# Side-chain replacements in a minibinder against a Burkholderiaceae transcriptional regulator

The starting design is a 63-residue minibinder whose two helices lie against a transcriptional regulator from Burkholderiaceae, or possibly one domain of it.

Target sequence: MAYFSALREVCYPESVLIFAPATHMTPDEFQTALDQLGWKQADFCRMAGVDKNTPSRWLKGTTPIPGWTPRFLGMALEIRRLATLIEPPKVV

Starting binder: MKKLKKIIKKKLIKEIYKRVKKKTIEAFKEDIGKDKSSRKLLKKFKKSMRKFKKEMLKEIDKQ

Modelled complex:
Amino acid sequence: MAYFSALREVCYPESVLIFAPATHMTPDEFQTALDQLGWKQADFCRMAGVDKNTPSRWLKGTTPIPGWTPRFLGMALEIRRLATLIEPPKVV
Amino acid sequence: MKKLKKIIKKKLIKEIYKRVKKKTIEAFKEDIGKDKSSRKLLKKFKKSMRKFKKEMLKEIDKQ
């Protein structure tokens, strides 16, 4: 089952990054997280500081998604959620 | 009152960042190994996490 889905549905924000399992995120889960953030692959690369080709390799299945990625995306999603709950963010 | 909302958002972002920073870095270390090239990647990752925090705080200031 999708690890990121478990972070979203079962393990709420307090556990997403600190308590996230040390298991691999699927390509579908990775793309879903980007969609929820409103990020293109280039945005992820800029924010996470990875090579521009890294997300495409993950999505193609050429390399497995490392365990830090769901932790980073979970942090970003939680920050975005909190900003939205207090005041709508200007996502551009 | 807009200033108070921004202060609250910034505090929440900083608290979330503090709470997850250590664990996220530890997980990154475990994924990349301990060799010389992996340490360079780790330094880049730590820098990117700080940049992400700064970018989110800047977005709040613009609201």

Binder helix 1 runs along the target from I86, past L82, I79 and M75, to W68 and P66. From helix 2, binder F52 meets target W39, M47, M75, A76 and I79, while binder S48 hydrogen-bonds to the backbone of target G49.

All structures and binding changes described here are computed, and none is confirmed by measurement. Each round makes replacements in the template, the best design up to that point.

## Round 1

Judged against the template, the L12Y + F28S + D31T + Q63Y variant has a looser predicted hold on the target. It cannot be placed reliably, so its contacts are unknown. In the template, helix 1 residues F28 and D31 both touch target W68, and smaller side chains may cover that ring poorly. The template stands.

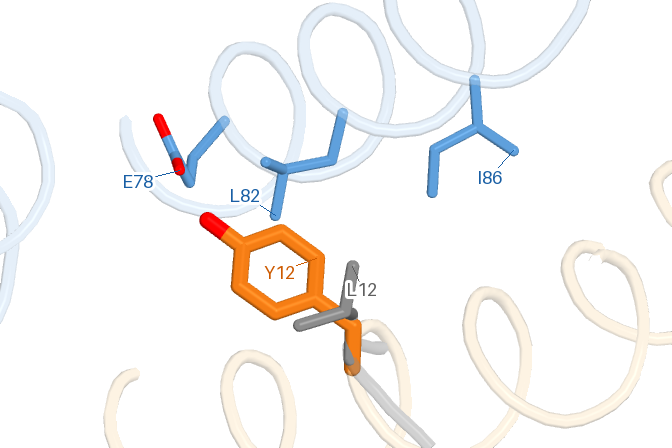
L12Y near target E78, L82 and I86, with the variant overlaid on the earlier pose (old side chain gray, new orange, target residues blue). Throughout, dashed lines are the polar contacts of just the one model drawn; the text goes by what most predictions agree on, which may be fewer bonds.

## Round 2

Introducing V20E + T24V + D31E increases predicted affinity. On helix 1, V24 keeps threonine's contact with target R71 and adds F72, an aromatic neighbour that plausibly prefers a methyl to a hydroxyl. Binder E20 retains target M75 but loses I18, and binder E31 still meets target P66 and W68. This variant becomes the template.

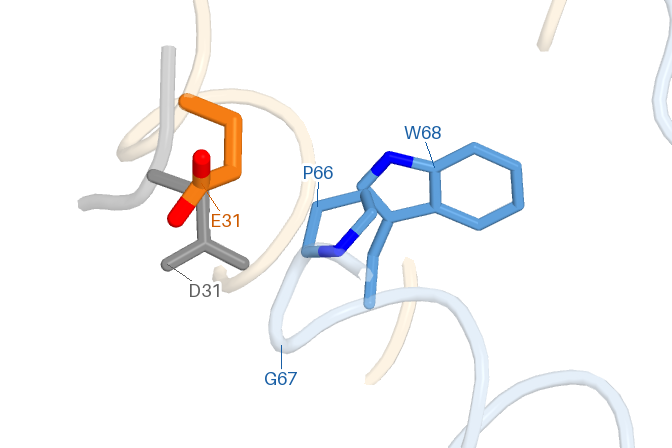
D31E with target P66, G67 and W68.

## Round 3

In predicted binding, the E30Q + E31K variant is severely impaired, and no dependable pose emerges. Binder E30 has no lasting contact in the template, so suspicion falls on the charge reversal at position 31, beside target P66 and W68. Neither replacement is kept.

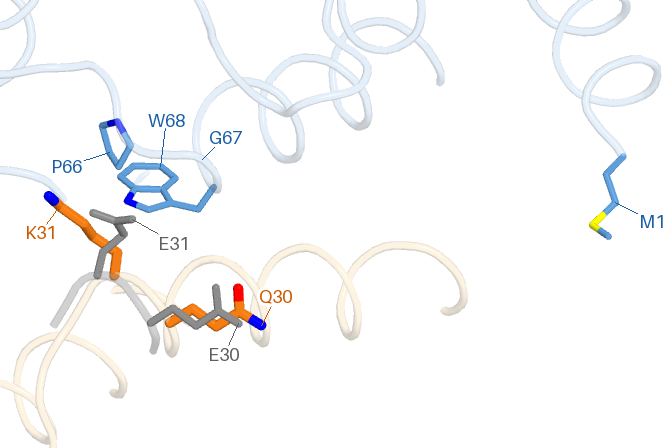
E31K and E30Q with target M1, P66, G67 and W68.

## Round 4

The expectation is that V24I + E31D + S48G leaves binding about the same. Binder I24 extends to target M75, and binder D31 preserves glutamate's contacts. However, binder G48 gives up the hydrogen bond to target G49, and binder I16 loses target L82. Gains and losses may cancel, and the template is retained.

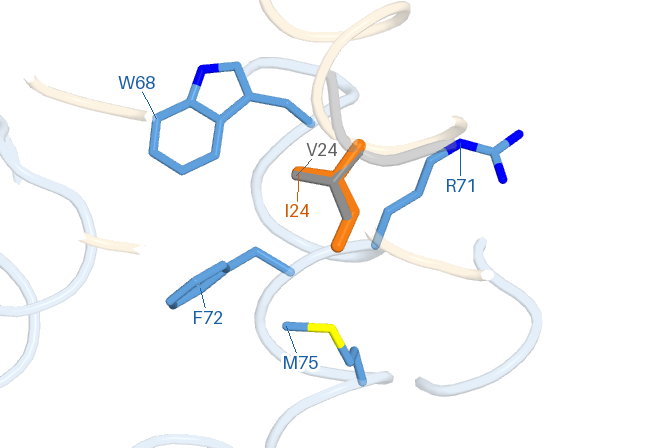
V24I with target W68, R71, F72 and M75.

## Round 5

According to the prediction, I16T + F45L makes the binder better at holding the target. Both side chains shrink: T16 on helix 1 releases target L82, and L45 on helix 2 releases target W68. Meanwhile binder K5 gains a salt bridge to target E87, binder I8 reaches target P88, and binder K9 hydrogen-bonds to the target L85 backbone. Reduced bulk may let the helices settle differently. Both replacements are carried forward.

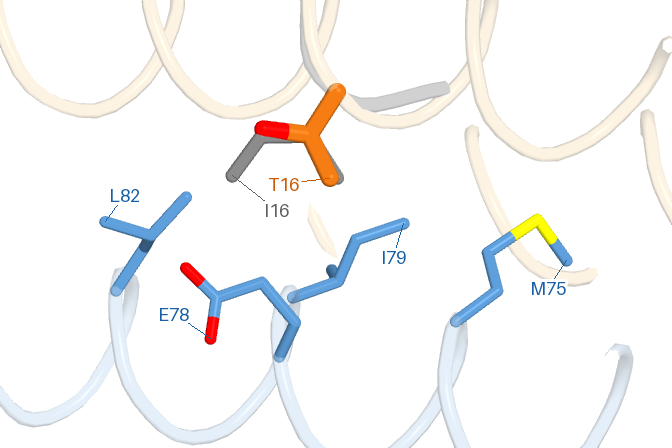
I16T with target M75, E78, I79 and L82.

## Round 6

Introducing K23Q + E55V yields no appreciable shift in computed binding. The amide of binder Q23 hydrogen-bonds to target R71, which lysine only rests against. Possibly offsetting this, V55 on helix 2 loses glutamate's contact with target M47, and binder K5 loses its salt bridge. The template is unchanged.

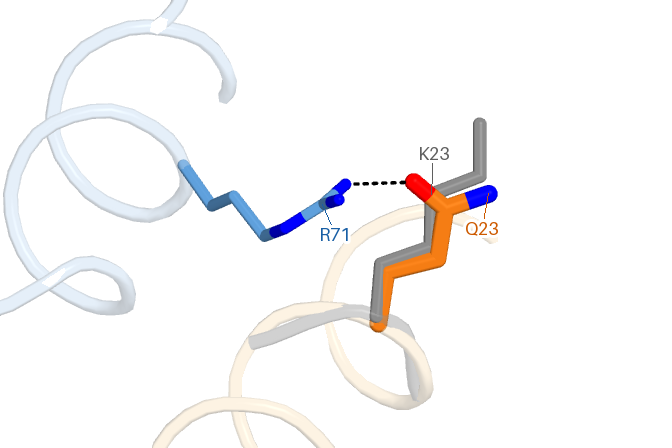
K23Q with target R71.

## Round 7

Relative to the template, A27T + E31P + I60V loosens the modelled hold. Binder T27 adds target G67 to its W68 contact, and binder V60, like isoleucine, touches target A83. Binder P31 loses target P66, and because proline lacks a backbone NH, it may also disturb helix 1. The variant is set aside.

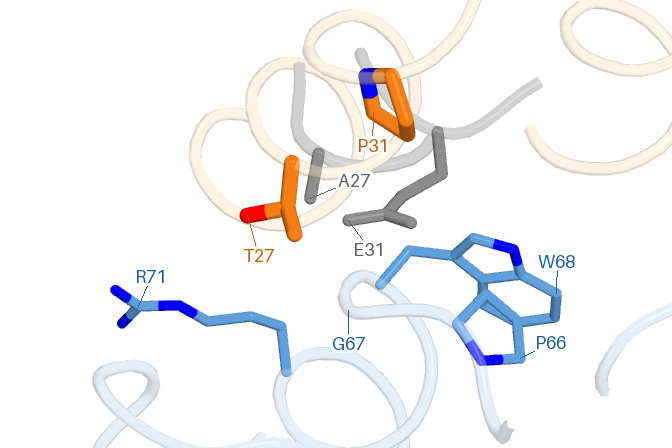
A27T and E31P with target P66, G67, W68 and R71.

## Round 8

Introducing K44R + K47R + K51R into helix 2 raises predicted affinity. Binder R44 goes beyond lysine's simple contact, hydrogen-bonding to the target G49 backbone and forming a salt bridge with target D51. Binder R51 newly bonds to the target R46 backbone despite their like charges, while binder R47 stays unengaged. Arginine's reach and multiple hydrogen-bond donors probably help. This is the new template.

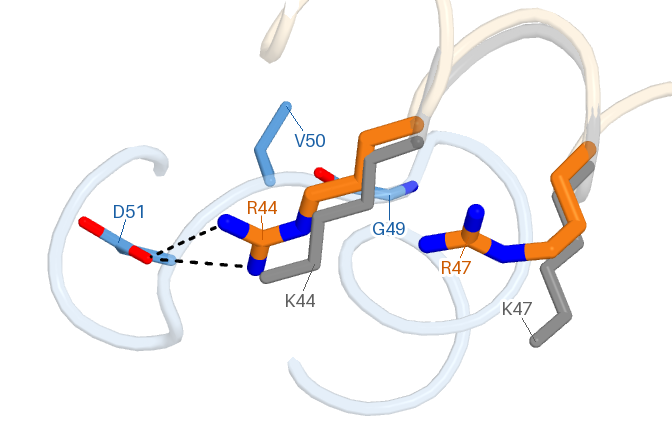
K44R and K47R with target G49, V50 and D51.

## Round 9

The E20R + K23T variant is essentially unchanged in predicted binding. Binder R20 keeps target M75 and, together with binder R19, forms salt bridges to target E78. Position 23 only grazes target R71, before and after. Exposed ion pairs may earn little against competing water, and the template stays.

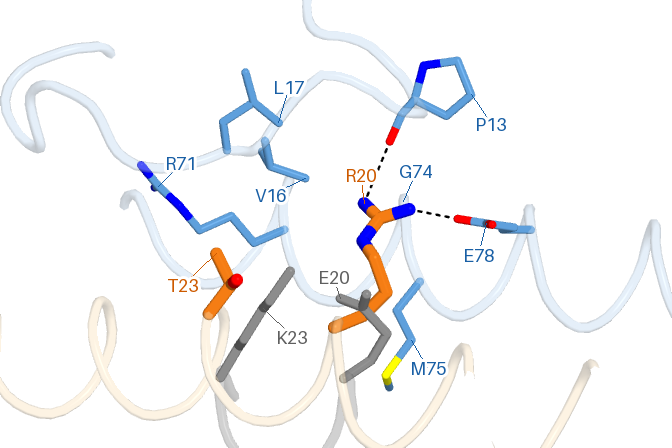
E20R and K23T with target P13, V16, L17, R71, G74, M75 and E78.

## Round 10

K21G + S48G + E59Y is expected to strengthen binding. Y59 on helix 2 lies against target A83 and T84, where glutamate has no stable contact. Binder G48 loses serine's hydrogen bond, yet binder L45 gains target F72 and binder R51 gains target M47. Binder position 21 still just brushes target M75. Since S48G also appears in a neutral round, tyrosine's ring is a plausible contributor. All three enter the template.

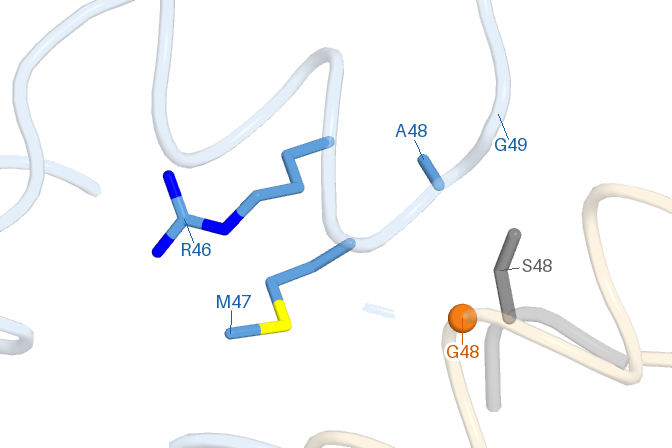
S48G with target R46, M47, A48 and G49.

## Round 11

The prediction finds the binder no better or worse at holding the target with M1P + K5A + Y17H. H17 on helix 1 keeps tyrosine's contact with target I79 and adds M75. Binder A5 abandons target E87 and P88, suggesting that these contacts are dispensable, and binder position 1 remains free. The template is kept.

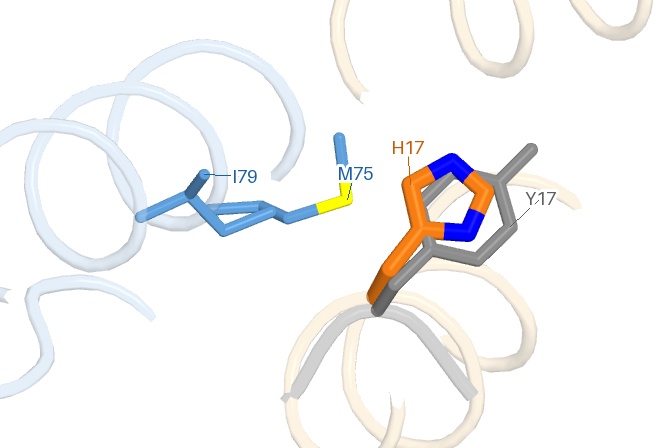
Y17H with target M75 and I79.

## Round 12

With K3R + E26A + L41R + I60V comes an improvement in computed binding, which the contacts do not readily explain. Binder R3, A26 and R41 make no persistent contact, and binder V60 still meets target A83. Binder V24 gains target M75, but binder R44 loses its backbone hydrogen bond. The variant becomes the template.

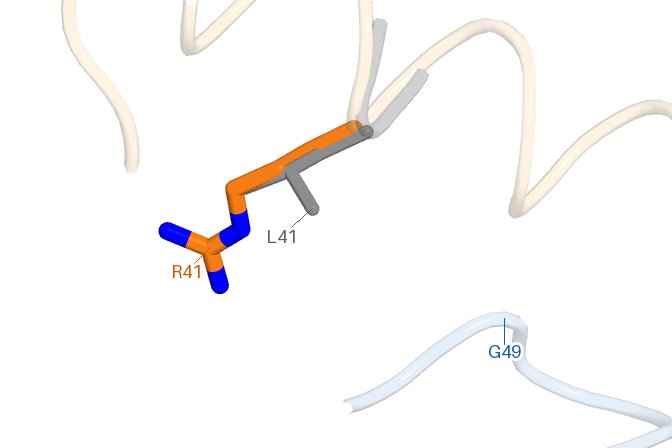
L41R with target G49.

## Round 13

Compared with the template, V24Y + E31A + V60R has a far looser predicted hold, with no trustworthy pose. Tyrosine may crowd the site that binder V24 occupies among target R71, F72 and M75. Binder position 31 also loses its acid, and position 60 acquires a long, charged chain beside target A83. None is adopted.

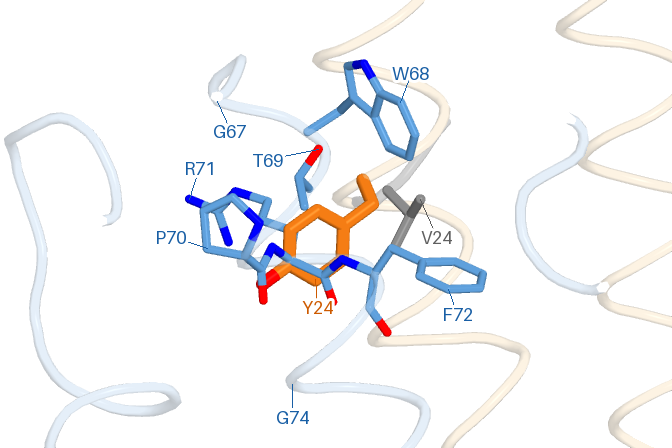
V24Y near target G67, W68, T69, P70, R71, F72 and G74, with the variant overlaid on the earlier pose.

## Round 14

Introducing I8V + G21A + F28Y into helix 1 leaves predicted affinity about level. Binder Y28 meets target W68 as phenylalanine does, suggesting that either ring serves. Binder positions 8 and 21 remain marginal, while binder T16 loses target E78 and binder V24 loses target M75. The template stands.

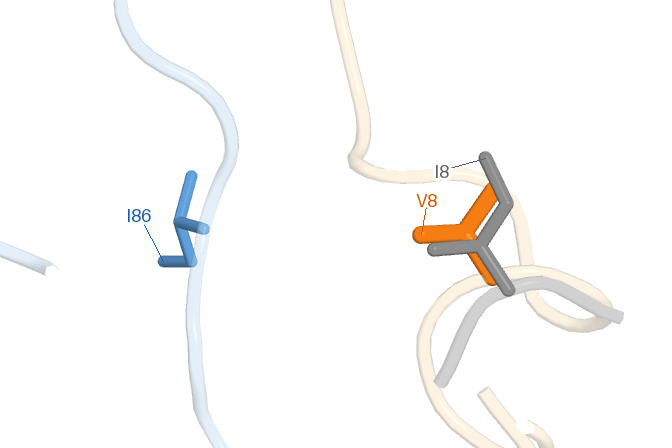
I8V with target I86.

## Round 15

Modelled binding is impaired in the Y17I + K23R + L45M variant. M45 on helix 2 trades leucine's contacts with target A48 and F72 for W68. Binder I17 still reaches target I79, though its branched chain may fit less well than a ring, and binder R23 merely skims target R71. The variant is discarded.

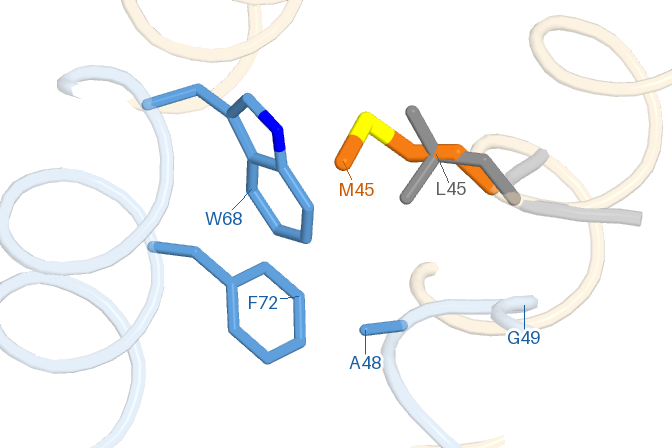
L45M with target A48, G49, W68 and F72.

## Round 16

K5Y + G48I + M56W is expected to weaken binding greatly, despite added contacts. Binder Y5 hydrogen-bonds to the target I86 backbone, binder I48 presses against target M47, and binder W56 adds target T84. Binder R51, however, loses target M47. Extra bulk at position 48 or 56 may wedge helix 2 away. The template is retained.

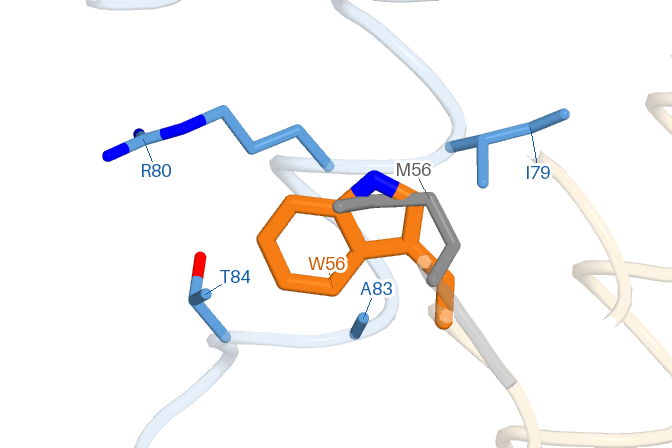
M56W with target I79, R80, A83 and T84.

## Round 17

By prediction, K9H + Y17V + A27E makes the binder worse at holding the target. Binder H9 moves lysine's backbone hydrogen bond from target A83 to L82, and binder E27 gains a salt bridge to target R71. Binder V17 keeps target I79, but binder T16 loses it, and binder V24 loses target M75. Poorer nonpolar packing may outweigh the ion pair. Nothing is carried forward.

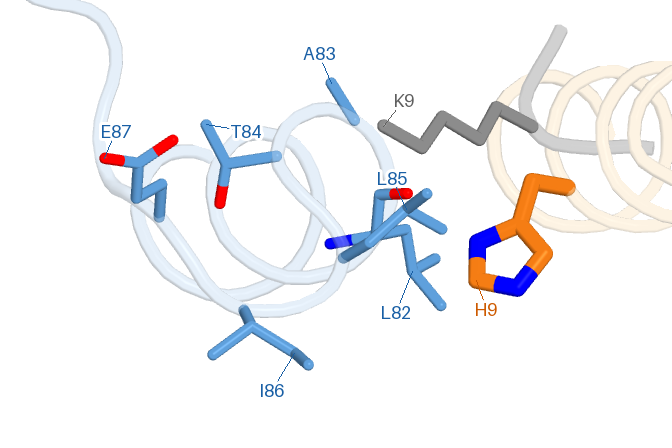
K9H with target L82, A83, T84, L85, I86 and E87.

## Round 18

Introducing I13Y + F52P + Y59W brings a steep decline in predicted binding. The pose shifts, and binder P52 forfeits phenylalanine's contacts with target W39, M47, A76 and I79. Binder W59 disengages, while binder Y13 leaves target I79 and L82 and hydrogen-bonds to the A83 backbone. Replacing a central ring with a helix-breaking residue is the likeliest cause. The template stands.

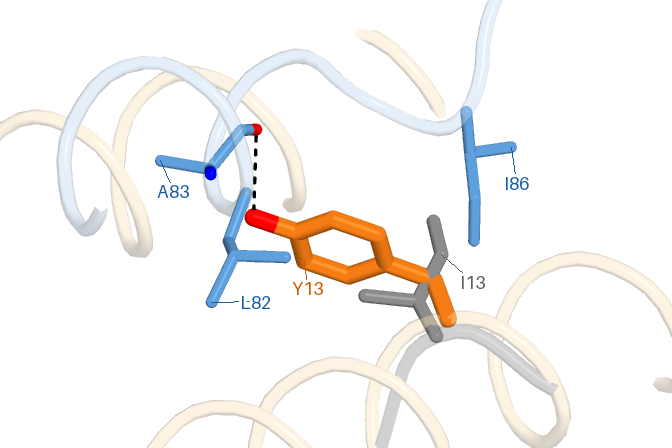
I13Y with target L82, A83 and I86, with the old binder overlaid on the new pose.

## The resulting design

The best design is the template from round 12, which accumulates the replacements of rounds 2, 5, 8, 10 and 12. Its interface is modelled with confidence, and it is predicted to bind far better than the starting design.

Final binder: MKRLKKIIKKKLIKETYKREGKKVIAAFKEEIGKDKSSRKRLKRLKRGMRRFKKEMLKYVDKQ

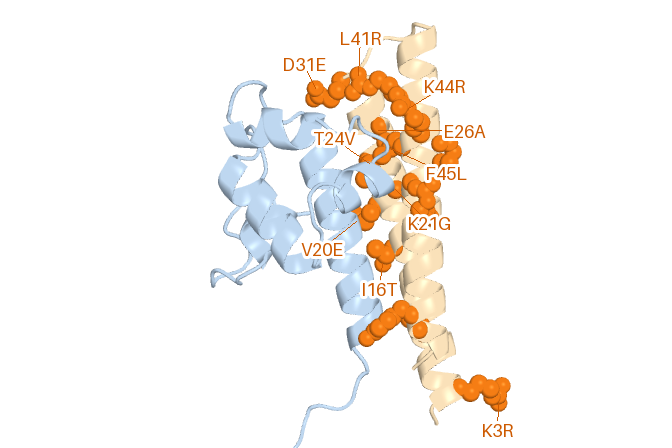
The whole final complex, with the target pale blue, the binder pale orange and side chains that differ from the start as orange spheres.

## What the target asks of a binder

Because replacements are always tested in groups, preferences at single positions remain inferences. The predictions favor a largely nonpolar interface over target W68, F72, M75, I79, L82 and A83. On binder helix 1, this means aliphatic L12 and I13, a ring at position 17, valine or isoleucine at 24, alanine at 27 and an aromatic residue at 28. Binder position 31 appears to want an acid, although its contacts with target P66 and W68 do not explain why.

On binder helix 2, the predictions favor F52 against target W39, M47, A76 and I79, supported by L45, M49, M56 and Y59, with a small residue at position 48. At the margins, binder K9 and R51 supply hydrogen bonds to the target backbone, and arginine suits binder position 44.

The predictions argue against proline within the contacting helices, loss of the acid at binder position 31, and much larger side chains at binder positions 24, 48 and 56. Extra salt bridges or contacts do not by themselves ensure better predicted binding, so the fit of the nonpolar core appears to come first.